Engineer: The target is RNA polymerase subunit sigma-70 from Prevotella, possibly a single domain of it: MNREEFEHTFRSLYPQLVSYVRTMIANEDECHDIVGMAFEGVWKNLGKIDPASAKNYLYSSVNHLAINVLRKQQYHRQYIDHYKHMASEAVTDDTLREHEERLSAAMKVVDTLKEPTRTILVRCYIDGKQYKEVAEEMGVSISMIKKHIGKALKMLADFRQKMLKT

The starting minibinder is: QKWSKPFMNAYLNGLAGQALAYLINPEAYSEEFRKDLKEMTEEALEAAEESEEDDEENEDNKELLEDILEVLD

Predicted starting complex, target first:
């Protein structure tokens, strides 16, 4: 990839990468830092990355970086609580409303699940807890956590497929 | 590449969470998002299949990764 191709890639992908990272990271400055680091990686490797591969490289890079940020924070919920405290000052109404709408939709679908699957999903993906923490809290193995998540994915996919037929 | 257990668990947690978010509200995500999530899931599955550790945790990882891939198809 040359410099002109990099600038085109940056302009075309930067906004959607930031939107993608917002689904995982509540702090706006951290979202931009993560996306910036991914593009820095592309810049340092221009000779090895062509324009057709750049998107896959960028999404893989931001996913790895976001997972590392989440791991270092220990608790996604602590981060969400901090973000909510700042929301009246730093976050646009559209950004906050979009996040709340996703949480509301997730809760509605999750409420149709049977226990313990429902509690596992809420603690992992709404409360932002790691598998080990949820396993300890519920007195089950990490293996059981992963099996229930897989079951939930299949059930939600089937539910979604039925809704699309209407 | 050899992935540590803590990294694989965090990566898998992220992938499963994104797959769930996509299923619940696919209109919030592009077709490119779905394809990229699929490719990231395939990368993690390849890493799990290449692991020299053939234990219960690695088998659980493979099963969940395969479930994610089926959902993204």

Analyst: Every structure and binding outcome here is computed, not measured.

Engineer: The first step is Asp67Pro, in the binder's third helix. The aspartate forms a salt bridge with target Lys154.

Analyst: That is expected to reduce affinity, so the starting design remains the current lead. Proline packs against target Gly150 and Lys154, but it cannot pair charges and probably strains the helix.

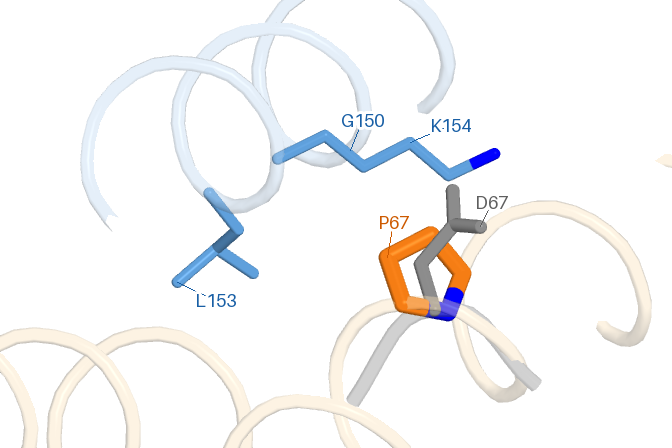
Asp67Pro near Gly150 and Lys154, with the old side chain gray, the new one orange and target residues blue. Here and below, any dashes link polar atoms that lie close in one sampled model; only those that persist from model to model count as bonds in the text.

Engineer: What about Gly17His with Ile24Leu, in the first helix? Gly17 grazes target Tyr125, and Ile24 rests on target Ala106.

Analyst: Predicted affinity stays about level, and neither is kept. Histidine hydrogen-bonds to the backbone of Tyr125, while leucine covers Ala106 and Tyr125. The added contacts bring no evident gain.

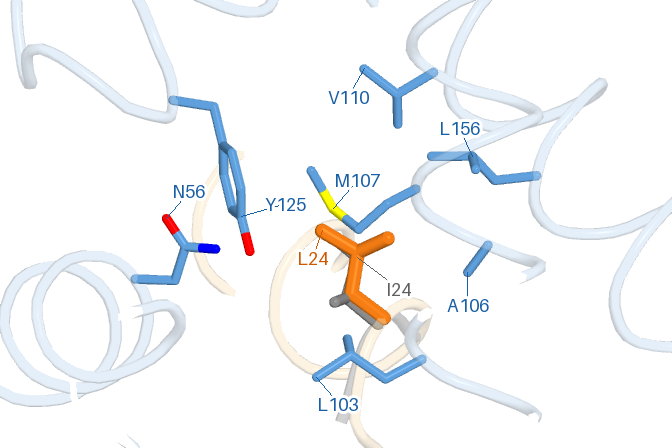
Ile24Leu beside target Ala106 and Tyr125.

Engineer: And Asp60Met? This third-helix aspartate hydrogen-bonds to target Ser143.

Analyst: No real change in affinity is expected, so it is left out. Methionine lies against target Ser143, Lys146 and Lys147, perhaps making up for the hydrogen bond with packing.

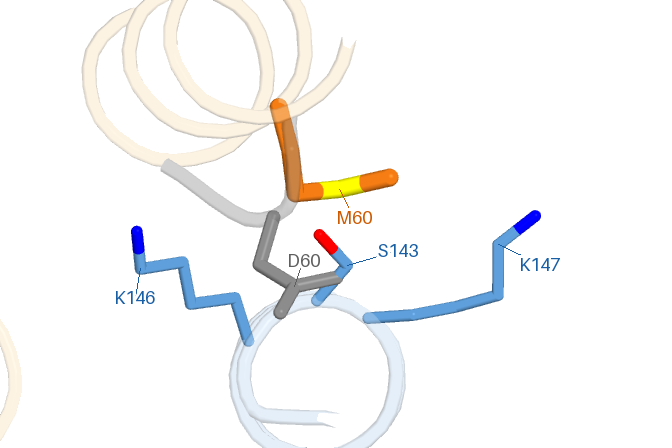
Asp60Met among target Ser143, Lys146 and Lys147.

Engineer: Next come Phe7Val and Ala28Asn. Phe7, in the first helix, brushes target Arg71; Ala28, in a loop, has no lasting contact.

Analyst: The pair is predicted to bind about as tightly and is dropped. The binder shifts, valine meets target Leu70, and asparagine stays free. Neither original side chain looks essential.

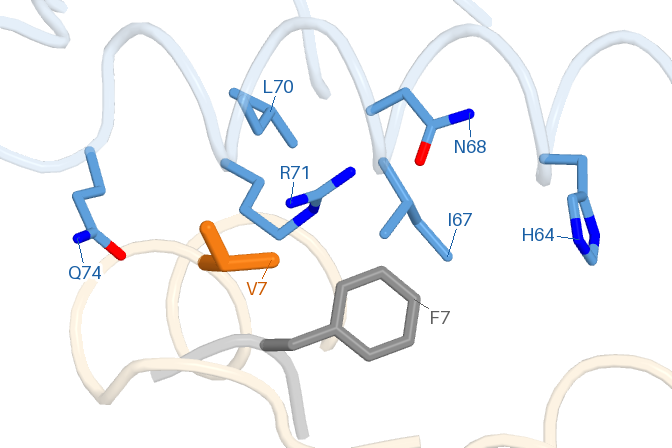
Phe7Val near target Leu70 and Arg71.

Engineer: Asn25Tyr changes another loop residue with no stable partner.

Analyst: Expected affinity hardly moves, and the current lead stands. Tyrosine reaches target Leu103, but that contact apparently adds little.

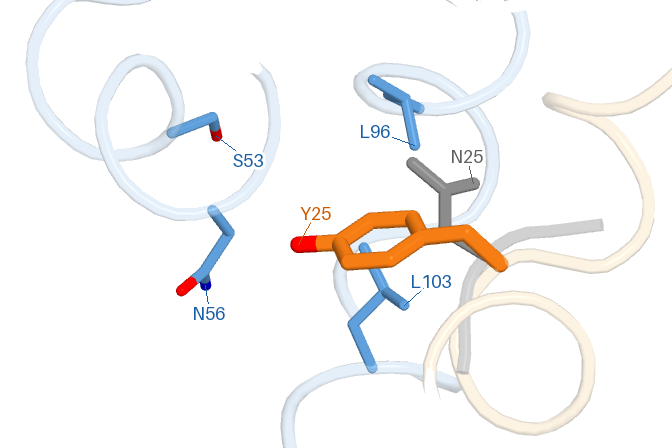
Asn25Tyr near target Leu103.

Engineer: How about Leu20Thr with Val71Leu? Leu20, in the first helix, sits against target Tyr125 and Leu153. Val71, in the third, also touches Leu153.

Analyst: This version is predicted to bind more weakly and is discarded. Leu71 spans target Leu153 and Ala157, but Thr20 trades its former partners for target Leu121. A small polar residue probably fills this hydrophobic patch poorly, though the mutations aren't separated.

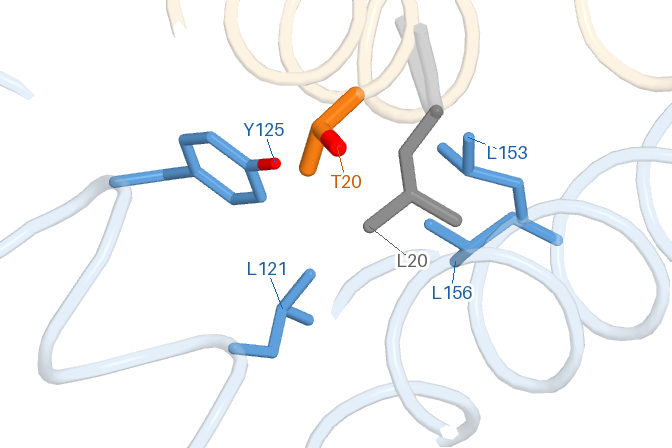
Leu20Thr among target Leu121, Tyr125 and Leu153.

Engineer: Then Ala10Pro and Val71Asp. Ala10, in the first helix, has no regular contact, while Val71 leans on target Leu153.

Analyst: Predicted binding is much the same, so we pass over both. In a shifted pose, proline skims target Gln130 and aspartate rests on target Ala157. Position 71 seems tolerant, even of charge.

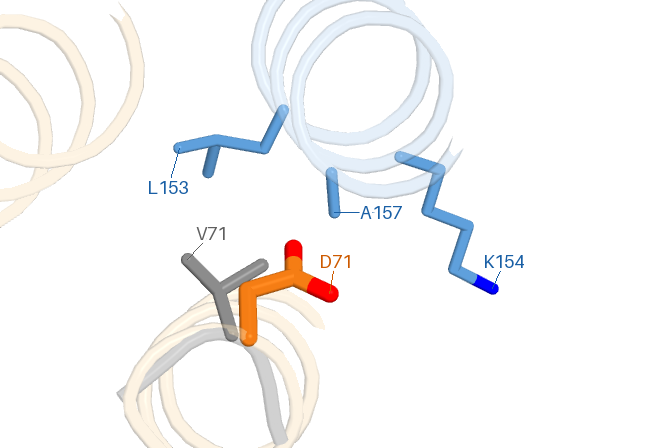
Val71Asp near target Leu153 and Ala157.

Engineer: What does Leu23Glu do? That first-helix leucine covers target Leu153, Leu156 and Ala157.

Analyst: It is expected to leave affinity roughly unchanged and isn't adopted. The binder shifts, and glutamate keeps Ala157 while forming a salt bridge with target Arg160, which may offset the lost hydrophobic packing.

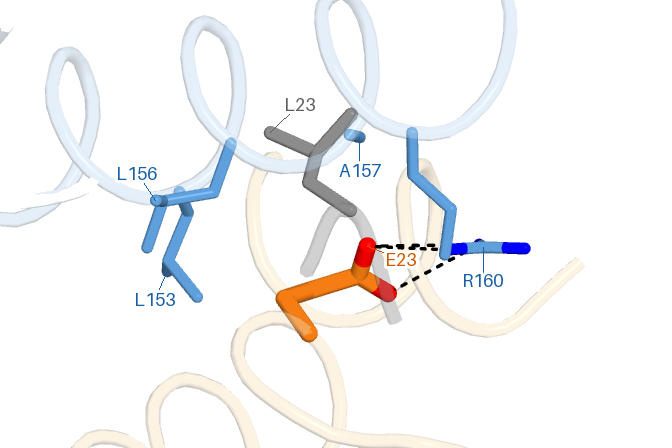
Leu23Glu beside target Leu153, Ala157 and Arg160.

Engineer: Now Leu64Glu and Asp67Thr, in the third helix. Leu64 lies on target Lys146 and Ile149, and Asp67 pairs with target Lys154.

Analyst: Together they are expected to reduce affinity, so both go. The pose moves, and glutamate hydrogen-bonds to target Tyr131 but leaves Ile149. Threonine touches Lys154 without a salt bridge. Either loss could be responsible.

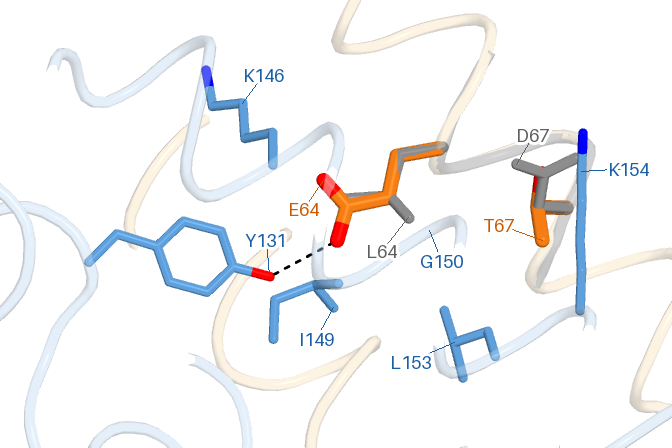
Leu64Glu and Asp67Thr near target Tyr131, Ile149 and Lys154.

Engineer: Suppose that same leucine on Lys146 and Ile149 changes by Leu64Phe, alongside Glu70Arg, a neighbor in the helix with no persistent contact?

Analyst: Weaker binding is predicted, and the current lead holds. Phenylalanine retains both partners and adds target Gly150, while arginine stays unengaged. The pose shifts, so the ring may fit awkwardly, but the charge reversal could also matter.

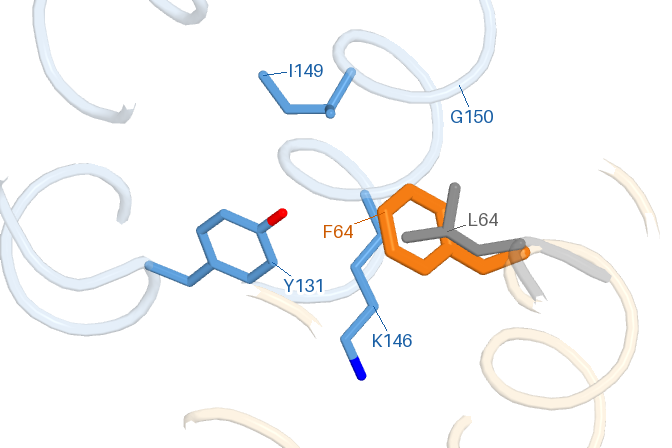
Leu64Phe against target Lys146, Ile149 and Gly150.

Engineer: Next are Gln1Ser and Tyr11Glu. Gln1 is free at the terminus; Tyr11, in the first helix, packs against target Ile67.

Analyst: This design is predicted to bind more tightly and becomes the current lead. Serine stays free, glutamate meets target Tyr75, and the binder's Asn13 gains a backbone hydrogen bond to target Tyr131. The binder repositions, which may be what helps, but neither mutation can be credited alone.

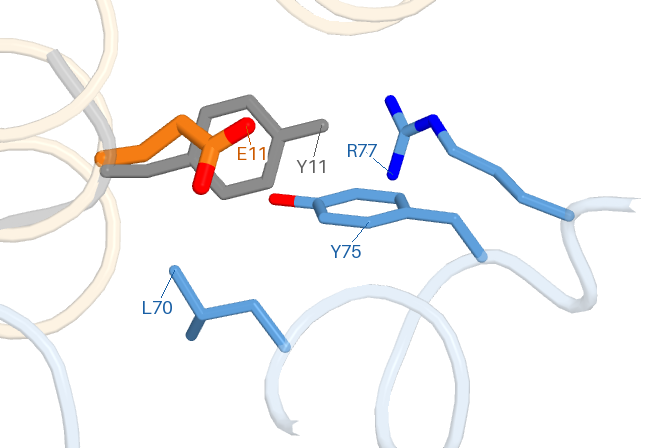
Tyr11Glu near target Leu70, Tyr75 and Arg77.

Engineer: On that design, Trp3Leu alters a loop residue with no settled contact.

Analyst: Affinity is expected to be similar, so tryptophan stays. The pose shifts, but leucine finds no partner either.

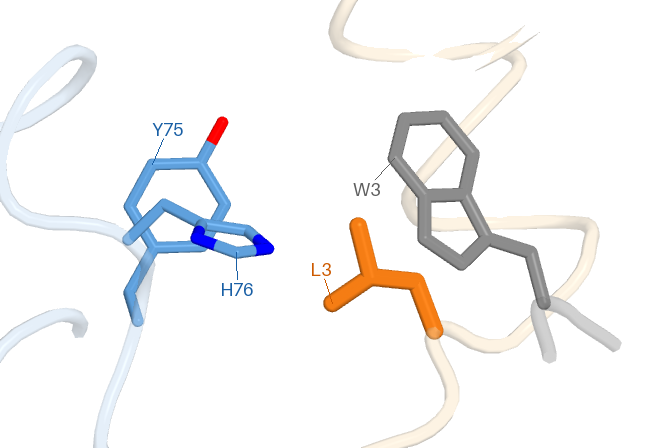
Trp3Leu near target Tyr75 and His76.

Engineer: And Asn25Asp with Phe33Leu? Asn25 is unengaged in its loop, while Phe33, in the second helix, touches target His82 and Met86.

Analyst: The prediction shows little difference in binding, and neither carries forward. The binder shifts and both new residues lack stable contacts, suggesting that the phenylalanine's packing is dispensable.

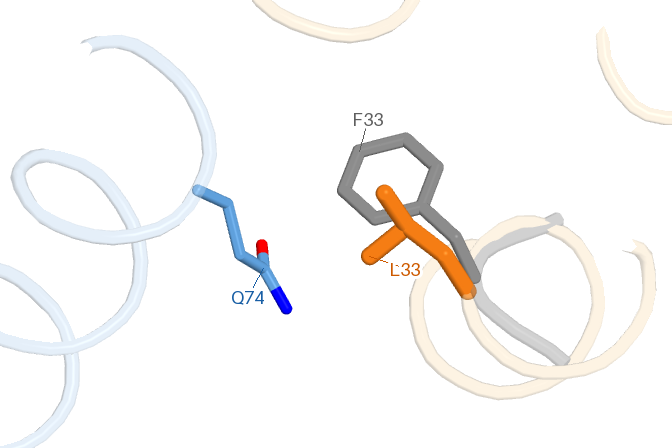
Phe33Leu near target Gln74.

Engineer: What about Asn13Ala and Ala19His, in the first helix? Asn13 hydrogen-bonds to target Tyr125 and Tyr131; Ala19 just reaches target Leu153.

Analyst: They are expected to reduce affinity sharply and are rejected. Alanine offers only its backbone for hydrogen bonding. Histidine presses on Leu153, which the binder's Val71 no longer touches. A lost polar side chain, crowding, or both could explain it.

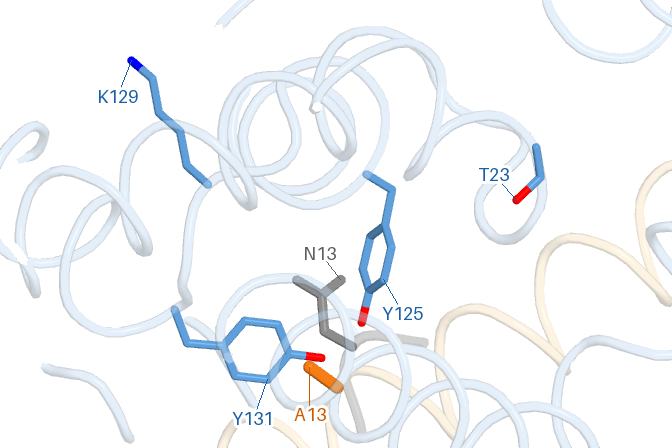
Asn13Ala near target Tyr125 and Tyr131.

Engineer: Then Gly14Lys in the first helix and Ala47Glu in the second. Neither old residue has a consistent contact.

Analyst: The pair is expected to enhance affinity, making it the current lead. Lysine packs against target Thr23, Met24 and Tyr83, hydrogen-bonding to Tyr83 and the Met24 backbone. Glutamate stays free. Lysine's reach is the likelier cause, though replacing glycine may also steady the helix and Glu47 could contribute indirectly.

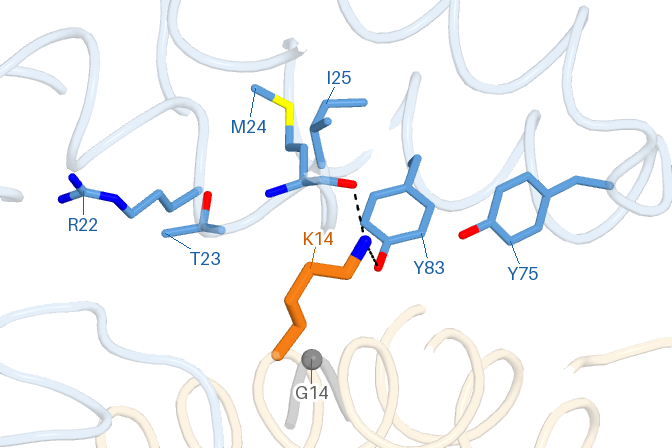
Gly14Lys among target Thr23, Met24 and Tyr83.

Engineer: How do Ala19Leu and Leu23Val fare? Ala19 grazes target Leu153, and Leu23 covers target Leu153, Leu156 and Ala157.

Analyst: The design is predicted to bind far more weakly, so neither stays. Leu19 packs on Leu153 as Val23 withdraws from it, and the binder's Asn13 loses its hydrogen bond to target Tyr125. Position 23 tolerated glutamate earlier, and both enlargements at 19 accompany large predicted losses. That hints at crowding, without isolating it.

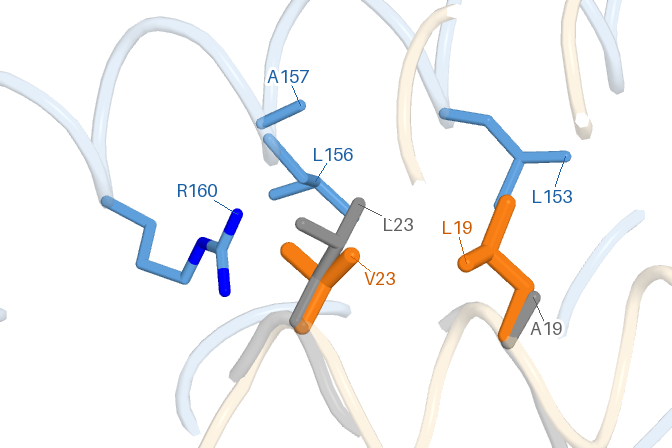
Leu23Val and Ala19Leu near target Leu153, Leu156 and Ala157.

Engineer: Next is Asn13Arg alone. The asparagine now hydrogen-bonds to target Tyr125, Tyr131 and the backbone of Lys129.

Analyst: Tighter binding is predicted, and this becomes the current lead. Arginine hydrogen-bonds to the backbones of target Cys124 and Lys129 and lies against both tyrosines. Its long chain and donor-rich tip seem to suit that mix of rings and backbone carbonyls. As the pose adjusts, the binder's Glu63 also pairs with target Lys147.

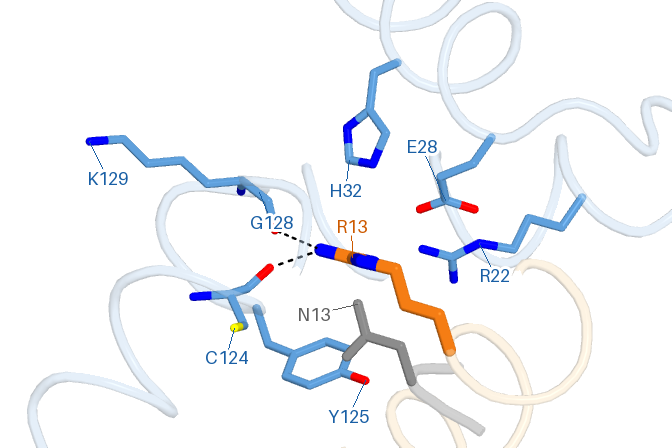
Asn13Arg near target Cys124, Tyr125 and Lys129.

Engineer: And Ile24Trp? The isoleucine now nestles against target Ala106, Val110 and Leu156.

Analyst: That is expected to reduce affinity, so isoleucine remains. Tryptophan keeps those partners and adds target Arg102 and Leu103. However, the binder shifts, parting its Leu20 from target Ala152 and its Glu63 from target Lys147. The ring is probably too bulky to preserve the surrounding fit.

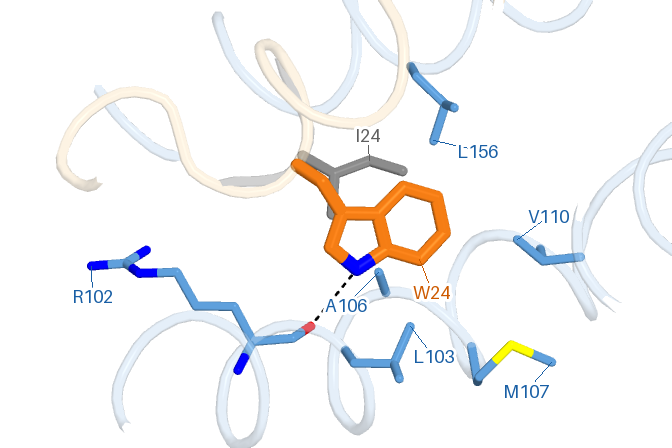
Ile24Trp among target Arg102, Ala106, Val110 and Leu156.

Engineer: What about Gly17Ile with Glu56Pro? Gly17 lightly touches target Tyr125, and Glu56, in the third helix, skims target Ser143.

Analyst: A large drop in affinity is predicted, and both are discarded. Isoleucine packs on Tyr125 while the binder's Arg13 loses hold of it, and proline has no partner. Histidine was tolerated at 17 before Arg13 arrived, so competition with arginine is plausible, as is proline disturbing its helix.

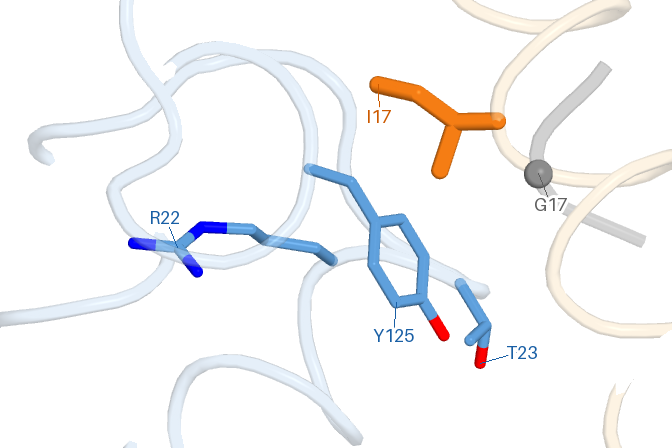
Gly17Ile near target Arg22, Thr23 and Tyr125.

Engineer: Which design is best overall?

Analyst: The one carrying Gln1Ser, Tyr11Glu, Asn13Arg, Gly14Lys and Ala47Glu. It has a confidently modelled interface and is predicted to bind far more tightly than the start: SKWSKPFMNAELRKLAGQALAYLINPEAYSEEFRKDLKEMTEEALEEAEESEEDDEENEDNKELLEDILEVLD

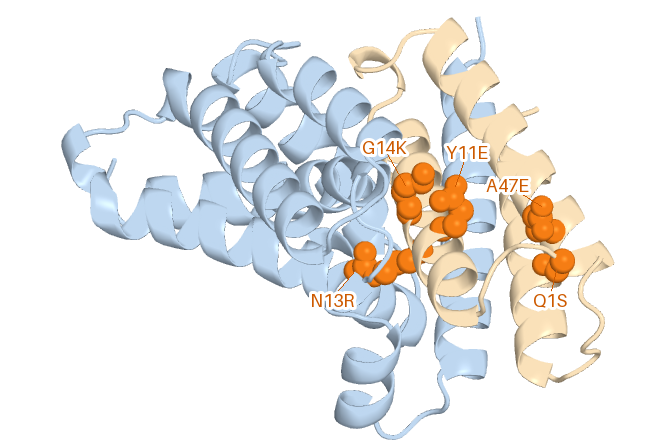
The final complex, with the target pale blue, the binder pale orange and changed side chains as orange spheres.

Engineer: So what does this target want from a binder?

Analyst: The predictions favor an interface carried by the binder's first and third helices. Arginine at 13 has the clearest support, joining the target's tyrosines and nearby backbone. Medium-sized hydrophobic side chains suit 20, 23 and 24, covering the patch around target Ala106, Tyr125, Leu153 and Leu156, though 23 also accepts glutamate. Leucine suits 64, against target Ile149.

Acidic residues at 63 and 67 complement target Lys147 and Lys154, while position 60 is more flexible. Glu11 and Lys14 arrived in favorable pairs, but neither is among the final model's firm contacts, so their roles are less certain.

The predictions argue against tryptophan at 24 and proline at 67. From paired mutations, they also caution against enlarging 19, shrinking 13 or 20, replacing Leu64, and combining isoleucine at 17 with proline at 56. Extra contacts seem to help only when the existing fit survives.